The target is a bacterial PIN domain nuclease.

Target sequence: MRLLLDTHAFLWFITGSNKLSPSAREAFESPANTNWVSIATLWEMVIKASLGKLTLGRPFRDLVTTQLAENGFSLLQVEVDHLAALMDLPYHHRDLFDRLLVAQCTADDLALVTCDAAFSAYDVRRIW

The starting binder is a helical minibinder of 80 residues: DDDDDDEDEEEMEELVLNEPVAMLERLLAFAQNNREKQIAIALFGMMLEDHLERGDVSPERAEEIRAEFREAAREALRRQ

Backbone model:
């Protein structure tokens, strides 16, 4: 199964947080699954760091590059088809980044790893 | 604890509207070619218009922000 992490799930994974559910961690460690992180998650992290709401303790580029390589995560770029899918989504969330993740899952047939039950309003598979 | 997401969204809106060029440049830092730059510009433009249409700024200020964004986008594409 192809998994796309939301921003919280990615942060909790790379920091070793126990807020990451056992089911989510088991899914990331399964050899049957491929794990993806969206470029939109990286942008959201940069913005939160700019607001002083995210402290990483290392240069952002180094941390992300190391974590993607060490954990076998692939980076999912935003494509035109993702933007097209975004334009067709109902507004269940205010957050453009969250809606973009749903659009990427829909266009690319990915399951979304998220603890946020608000994503249940969309027609995407959730893992938590 | 997770209730901070609503406050983050409002603070992000203020940052985007007050410093649109700086925020665009941060997104562009991940773009490796002009196609990726164009997608980043389109995504930021969608976010900017969503915030402008919520009516928190005057029409004159909104047009200033749009002009600033267009100039920054044009320059970013020219740099490659």
């Amino acid at each position: 199964m192809r998994l796309l992490l939301d921003t919280h799930a990615f942060l909790w994974f790379i920091t070793g947080s126990n807020k990451l559910s056992p089911s989510a961690r088991e899914a990331f460690e399964s050899p049957a699954n491929t794990n993806w992180v969206s470029i939109a998650t990286l942008w959201e992290m940069v913005i939160k760091a700019s607001l002083g709401k995210l402290t990483l303790g290392r240069p952002f580029r180094d941390l992300v590059t190391t974590q993607l390589a060490e954990n076998g995560f692939s980076l999912l770029q935003v494509e035109v088809d993702h933007l097209a899918a975004l334009m067709d989504l109902p507004y269940h969330h205010r957050d453009l980044f969250d809606r973009l993740l749903v659009a990427q899952c829909t266009a690319d047939d990915l399951a979304l790893v998220t603890c946020d039950a608000a994503f249940s309003a969309y027609d995407v598979r959730r893992i938590w | 604890d997770d209730d901070d997401d609503d406050e983050d969204e409002e603070e992000m809106e203020e940052l985007v509207l007050n410093e649109p060029v700086a925020m665009l440049e941060r997104l562009l830092a991940f773009a490796q070619n002009n196609r990726e730059k164009q997608i980043a510009i389109a995504l930021f433009g969608m976010m900017l218009e969503d915030h402008l249409e919520r009516g928190d700024v005057s029409p004159e200020r909104a047009e200033e922000i749009r002009a600033e964004f267009r100039e920054a986008a044009r320059e970013a594409l020219r740099r490659q």

The site on the target is largely helical. Its hydrophobic surface includes W43, V46, I47, L83, L96 and F97, and its charged residues include K53, R61, E79, R94 and D95. All structures and binding effects here are computed predictions, with no experimental measurement behind them.

Every mutation is in the binder. Each mutant is built on, and compared with, the incumbent, meaning the best design so far.

## Mutant 1

With E9Y, A29D and I39T, predicted binding is greatly improved, and this mutant becomes the incumbent. In helix 1, binder E9 lies near the like charge of target D95. Tyrosine removes that pairing, lies against target R94, D95 and F97, and hydrogen-bonds to the backbone of target L96. In helix 2, binder D29 gains a backbone hydrogen bond with target R61. In helix 3, binder T39 keeps isoleucine's contacts with target V78 and E79 and adds a hydrogen bond to the V78 backbone. Any of these changes may contribute.

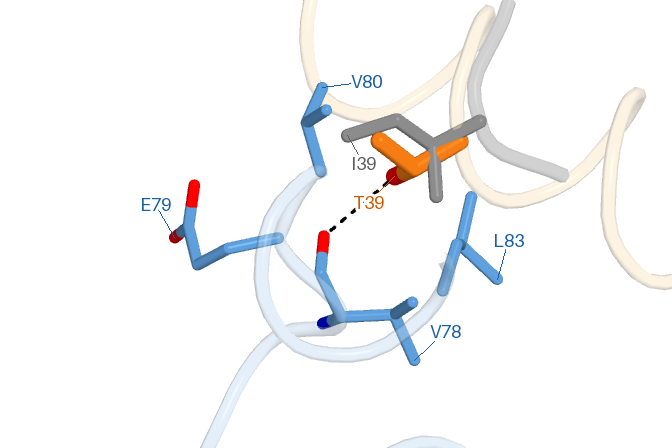
Binder I39T beside target V78, E79, V80 and L83, with the old side chain gray, the new one orange and target residues blue. Each close-up shows one of several predicted models, with close polar atoms joined by dashes; the text goes by what most predictions agree on, which may be fewer bonds.

## Mutant 2

Y9V with A40F gives a much lower predicted affinity. In the incumbent, binder Y9 covers target R94, D95 and F97, while binder A40 sits against target W43. The mutant cannot be placed reliably, so we can only infer that valine is too short or phenylalanine too bulky.

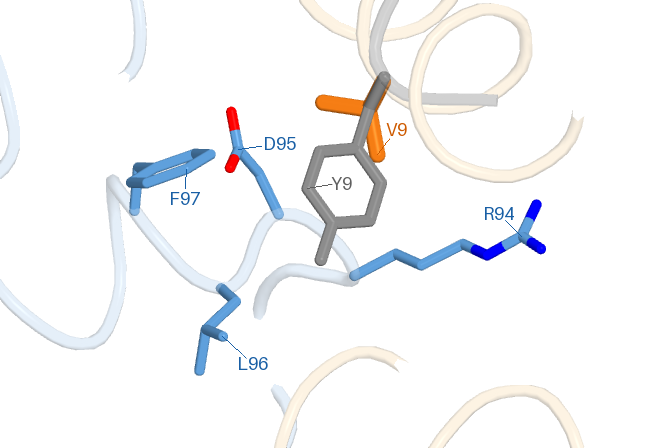
Binder Y9V with target R94, D95, L96 and F97.

## Mutant 3

M47V, in helix 3, is predicted to be damaging. Methionine reaches target L96 and F97, whereas valine touches target W43 and L96 and misses F97. This lone mutation suggests that a long, flexible side chain fills the space better than a short, branched one.

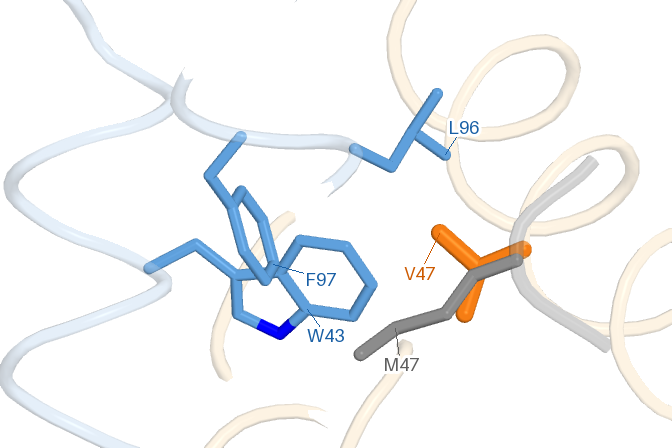
Binder M47V with target W43, L96 and F97.

## Mutant 4

Under D8E and E53R, computed binding goes up, and both are carried forward. Binder E8 still touches target K53 but lacks aspartate's salt bridge. Binder position 53, previously without a stable contact, now grazes target Y91. These contacts do not explain the gain, though new packing elsewhere, against target I47 and R94, may help.

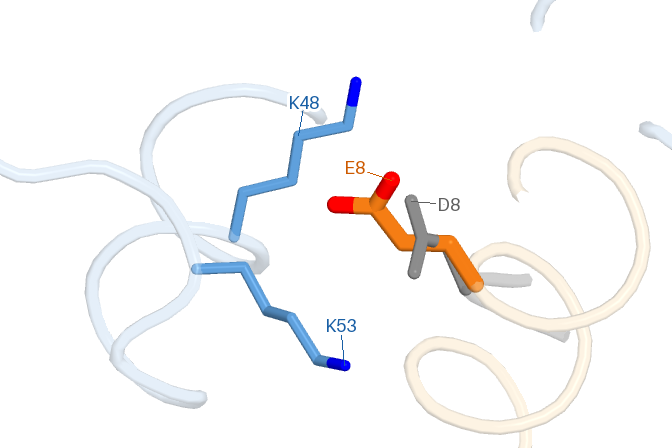
Binder D8E with target K48 and K53.

## Mutant 5

The combination of M12H, L43M and F44L is expected to be a far weaker binder. In the incumbent, binder M12 lies among target E44, I47, K48, L51 and F97. Binder L43 meets target W43, L83, L96 and L100, and binder F44 meets target W43 and F97. No dependable model of the new complex emerges. Disturbed hydrophobic packing is a plausible cause, but no single mutation can be blamed.

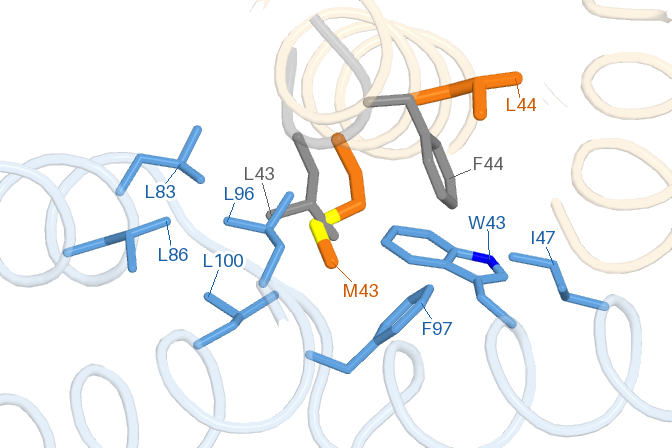
Binder L43M and F44L amid target W43, L83, L96, F97 and L100.

## Mutant 6

With M12S and L27K, predicted binding is sharply reduced. Serine is too small to span methionine's contacts, and lysine brings a charge to where binder L27 rests on target W43, V46 and I47. Both probably suit this oily surface poorly, although the mutant's binding mode is uncertain.

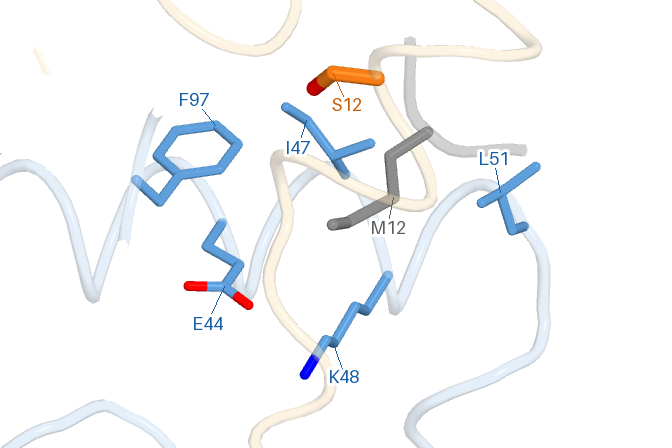
Binder M12S, overlaid on the incumbent's pose, with target E44, I47, K48, L51 and F97.

## Mutant 7

E8L and Y9E send computed binding steeply down. Binder L8 keeps contact with target K53 and adds target K48. Glutamate at binder position 9 loses tyrosine's contacts with target L96 and F97, including the backbone hydrogen bond, and again puts negative charge near target D95. That looks the likelier cause, though the pair is not separated.

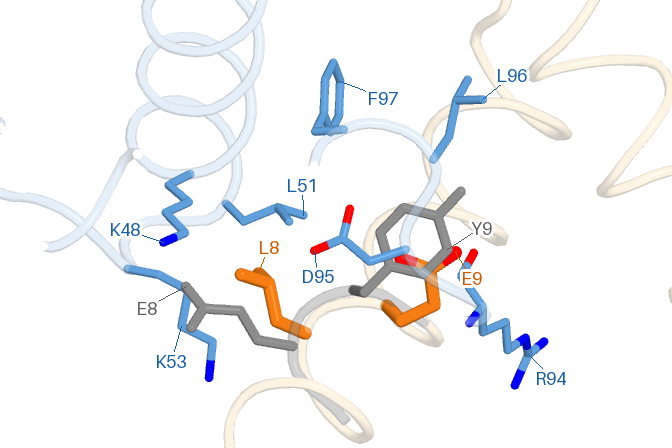
Binder E8L and Y9E with target K48, K53, R94, D95, L96 and F97.

## Mutant 8

For Y9Q with E13R, predicted affinity is far lower. Binder Q9 only brushes target E44 and D95, suggesting that a neutral side chain alone cannot replace the ring. E13R also removes a salt bridge to target R94, and binder E10 loses its own bridge to that arginine.

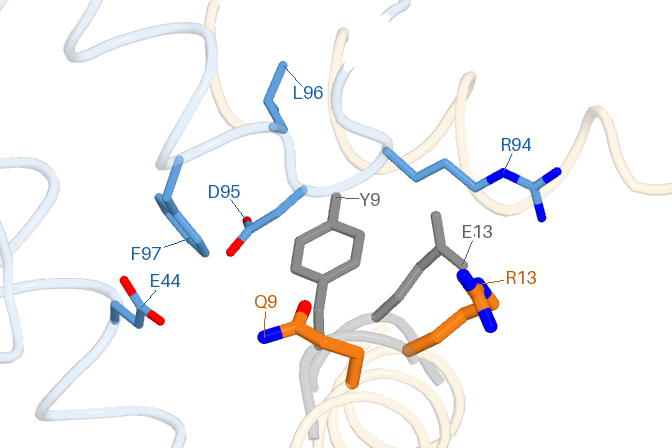
Binder Y9Q and E13R with target E44, R94, D95, L96 and F97.

## Mutant 9

A42L and L43F are together predicted to be advantageous, giving a new incumbent. Both enlarge hydrophobic side chains in helix 3. Binder L42 settles against target L83, which alanine scarcely reaches. Binder F43 retains target W43, L83, L96 and L100 and adds L86 and F97. Fuller packing seems to outweigh the loss of the hydrogen bond from binder Y9.

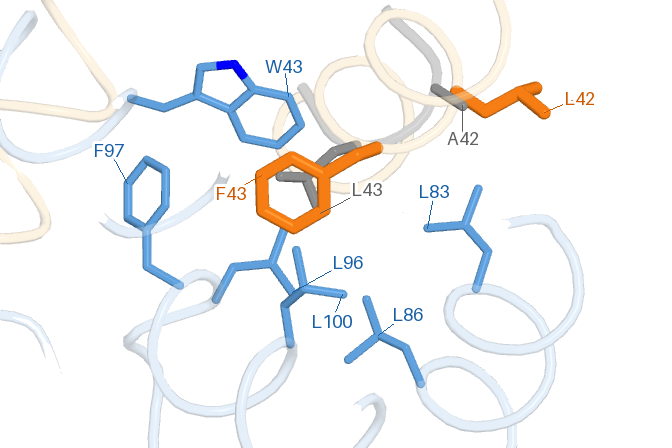
Binder A42L and L43F with target W43, L83, L86, L96, F97 and L100.

## Mutant 10

M12H, E36T and A40W leave predicted binding greatly reduced. Of methionine's broad contacts, binder H12 retains only target I47, perhaps because a rigid, polar ring fits poorly. Binder T36 nearly loses target Q77, and binder W40 meets target I39 and V78 in place of W43. Binder Y9 also leaves target L96 and F97, so the damage may have several sources.

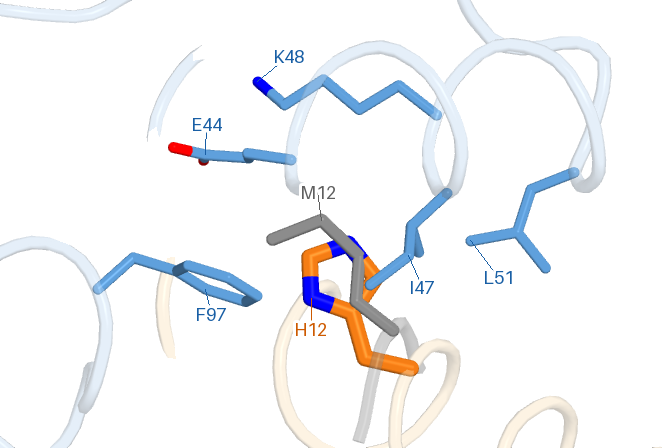
Binder M12H with target E44, I47, K48, L51 and F97.

## Mutant 11

D29S is predicted to be tolerated, with no clear gain, so the incumbent stays. Serine keeps the backbone hydrogen bond with target R61 and replaces the salt bridge with another hydrogen bond. The charge appears dispensable.

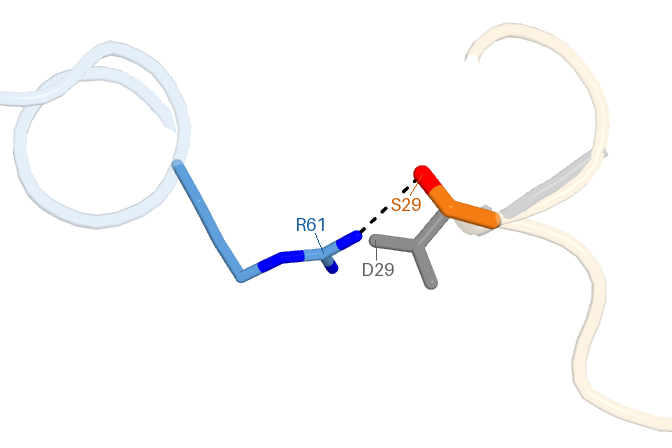
Binder D29S beside target R61.

## Mutant 12

R26M, L27E and R35E are jointly predicted to be very damaging. Binder M26 touches target V46 but lacks arginine's hydrogen bond to target S50. Binder E27 keeps target W43 and loses V46 and I47, plausibly because a carboxylate is costly to bury there. Binder position 35 loses a marginal contact with target E79.

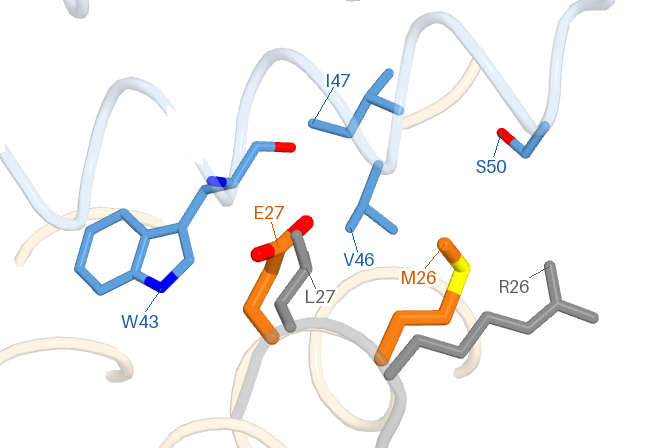
Binder R26M and L27E with target W43, V46, I47 and S50.

## Mutant 13

After D29P, predicted binding is essentially unchanged, and aspartate is retained. Proline gives up both the salt bridge and the backbone hydrogen bond, hardly reaching target R61. Neither interaction seems essential.

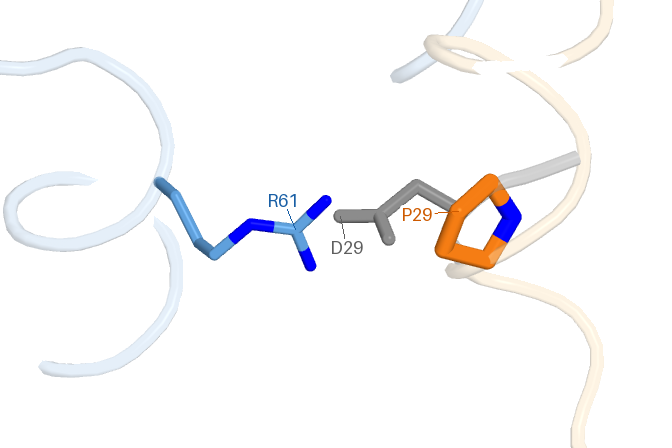
Binder D29P beside target R61.

## Mutant 14

With M23L and R26W, computed binding goes down markedly. Leucine preserves methionine's contact with target I47. Tryptophan lies against target I47 and S50 without arginine's hydrogen bond, while binder L15, V16 and L27 each lose packing nearby. The missing bond or the bulky ring may be responsible, but M23L cannot be excluded.

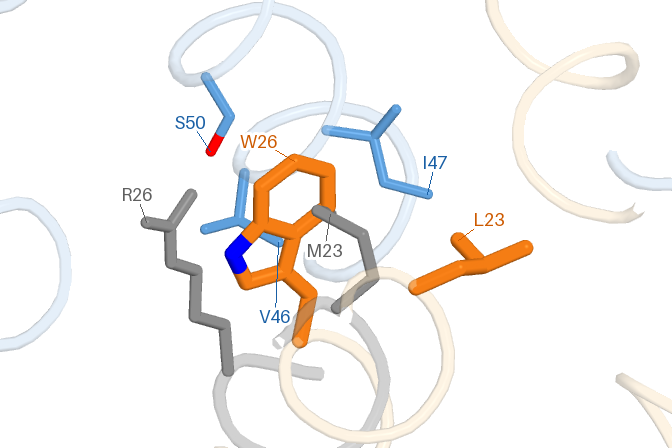
Binder M23L and R26W with target V46, I47 and S50.

## Mutant 15

The L27F mutant is expected to be a stronger binder and takes over as incumbent. Phenylalanine keeps leucine's packing against target W43, V46 and I47 and extends to F97. A backbone hydrogen bond with target W43 and some contacts elsewhere disappear, but the larger aromatic surface apparently more than compensates.

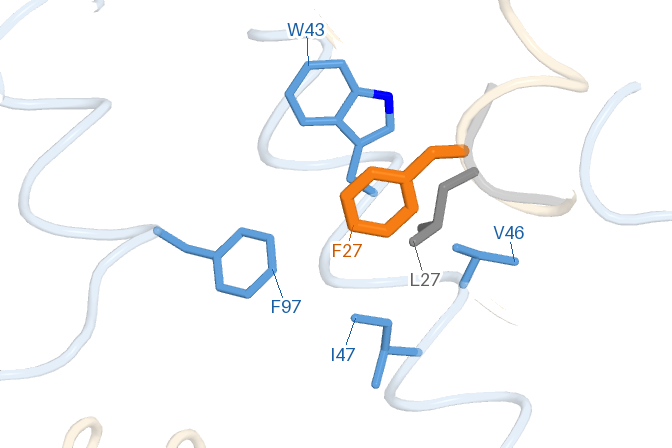
Binder L27F with target W43, V46, I47 and F97.

## Mutant 16

E36Q and R54Q leave predicted affinity about the same, and neither is kept. Binder Q36 touches target Q77 as glutamate does. Binder Q54 stays against target R94 without the like-charge pairing, yet no net benefit is evident.

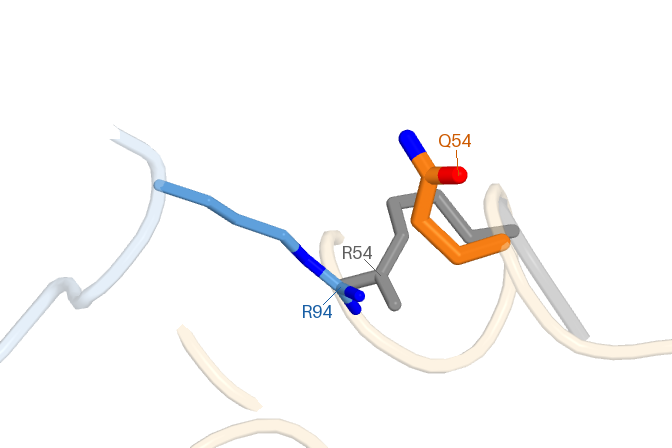
Binder R54Q beside target R94.

## What the predictions favor

The best design overall is mutant 15, carrying D8E, E9Y, L27F, A29D, I39T, A42L, L43F and E53R. Its interface is modelled with confidence, and its predicted binding is greatly improved over the start.

Final sequence: DDDDDDEEYEEMEELVLNEPVAMLERFLDFAQNNREKQTAILFFGMMLEDHLRRGDVSPERAEEIRAEFREAAREALRRQ

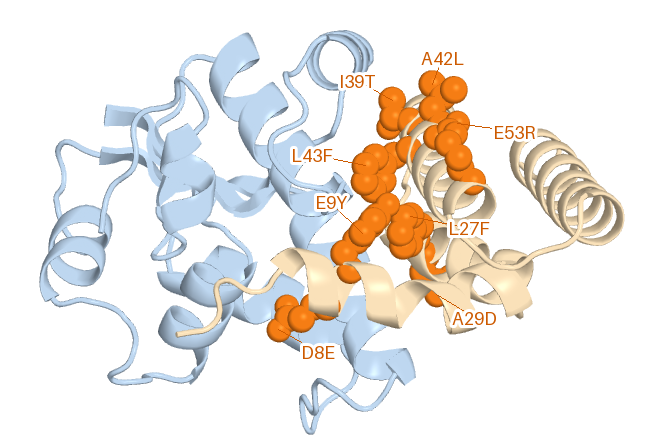
The final complex, with the target pale blue, the binder pale orange and side chains that differ from the start as orange spheres.

The predictions favor large hydrophobic side chains converging on target F97 and the surface around target W43 and I47. On the binder, phenylalanine at 27 and methionine at 47 have the cleanest support, from single mutations. Tyrosine at 9, methionine at 12, leucine at 42 and phenylalanine at 43 are also favored, although that evidence comes from combined mutations.

Around this core, the best design keeps hydrogen bonds from binder R26 to target S50 and from binder T39 to the backbone of target V78. Binder position 29 is permissive, and positions 36 and 54 accept glutamine together.

The predictions argue against shortening binder M47 to valine. Less directly, they disfavor charge at binder position 27, polar replacements at 12, loss of the ring at 9, and bulky aromatics at 26 or 40. Added size appears useful where it extends existing hydrophobic packing while preserving the side chain's original packing partners.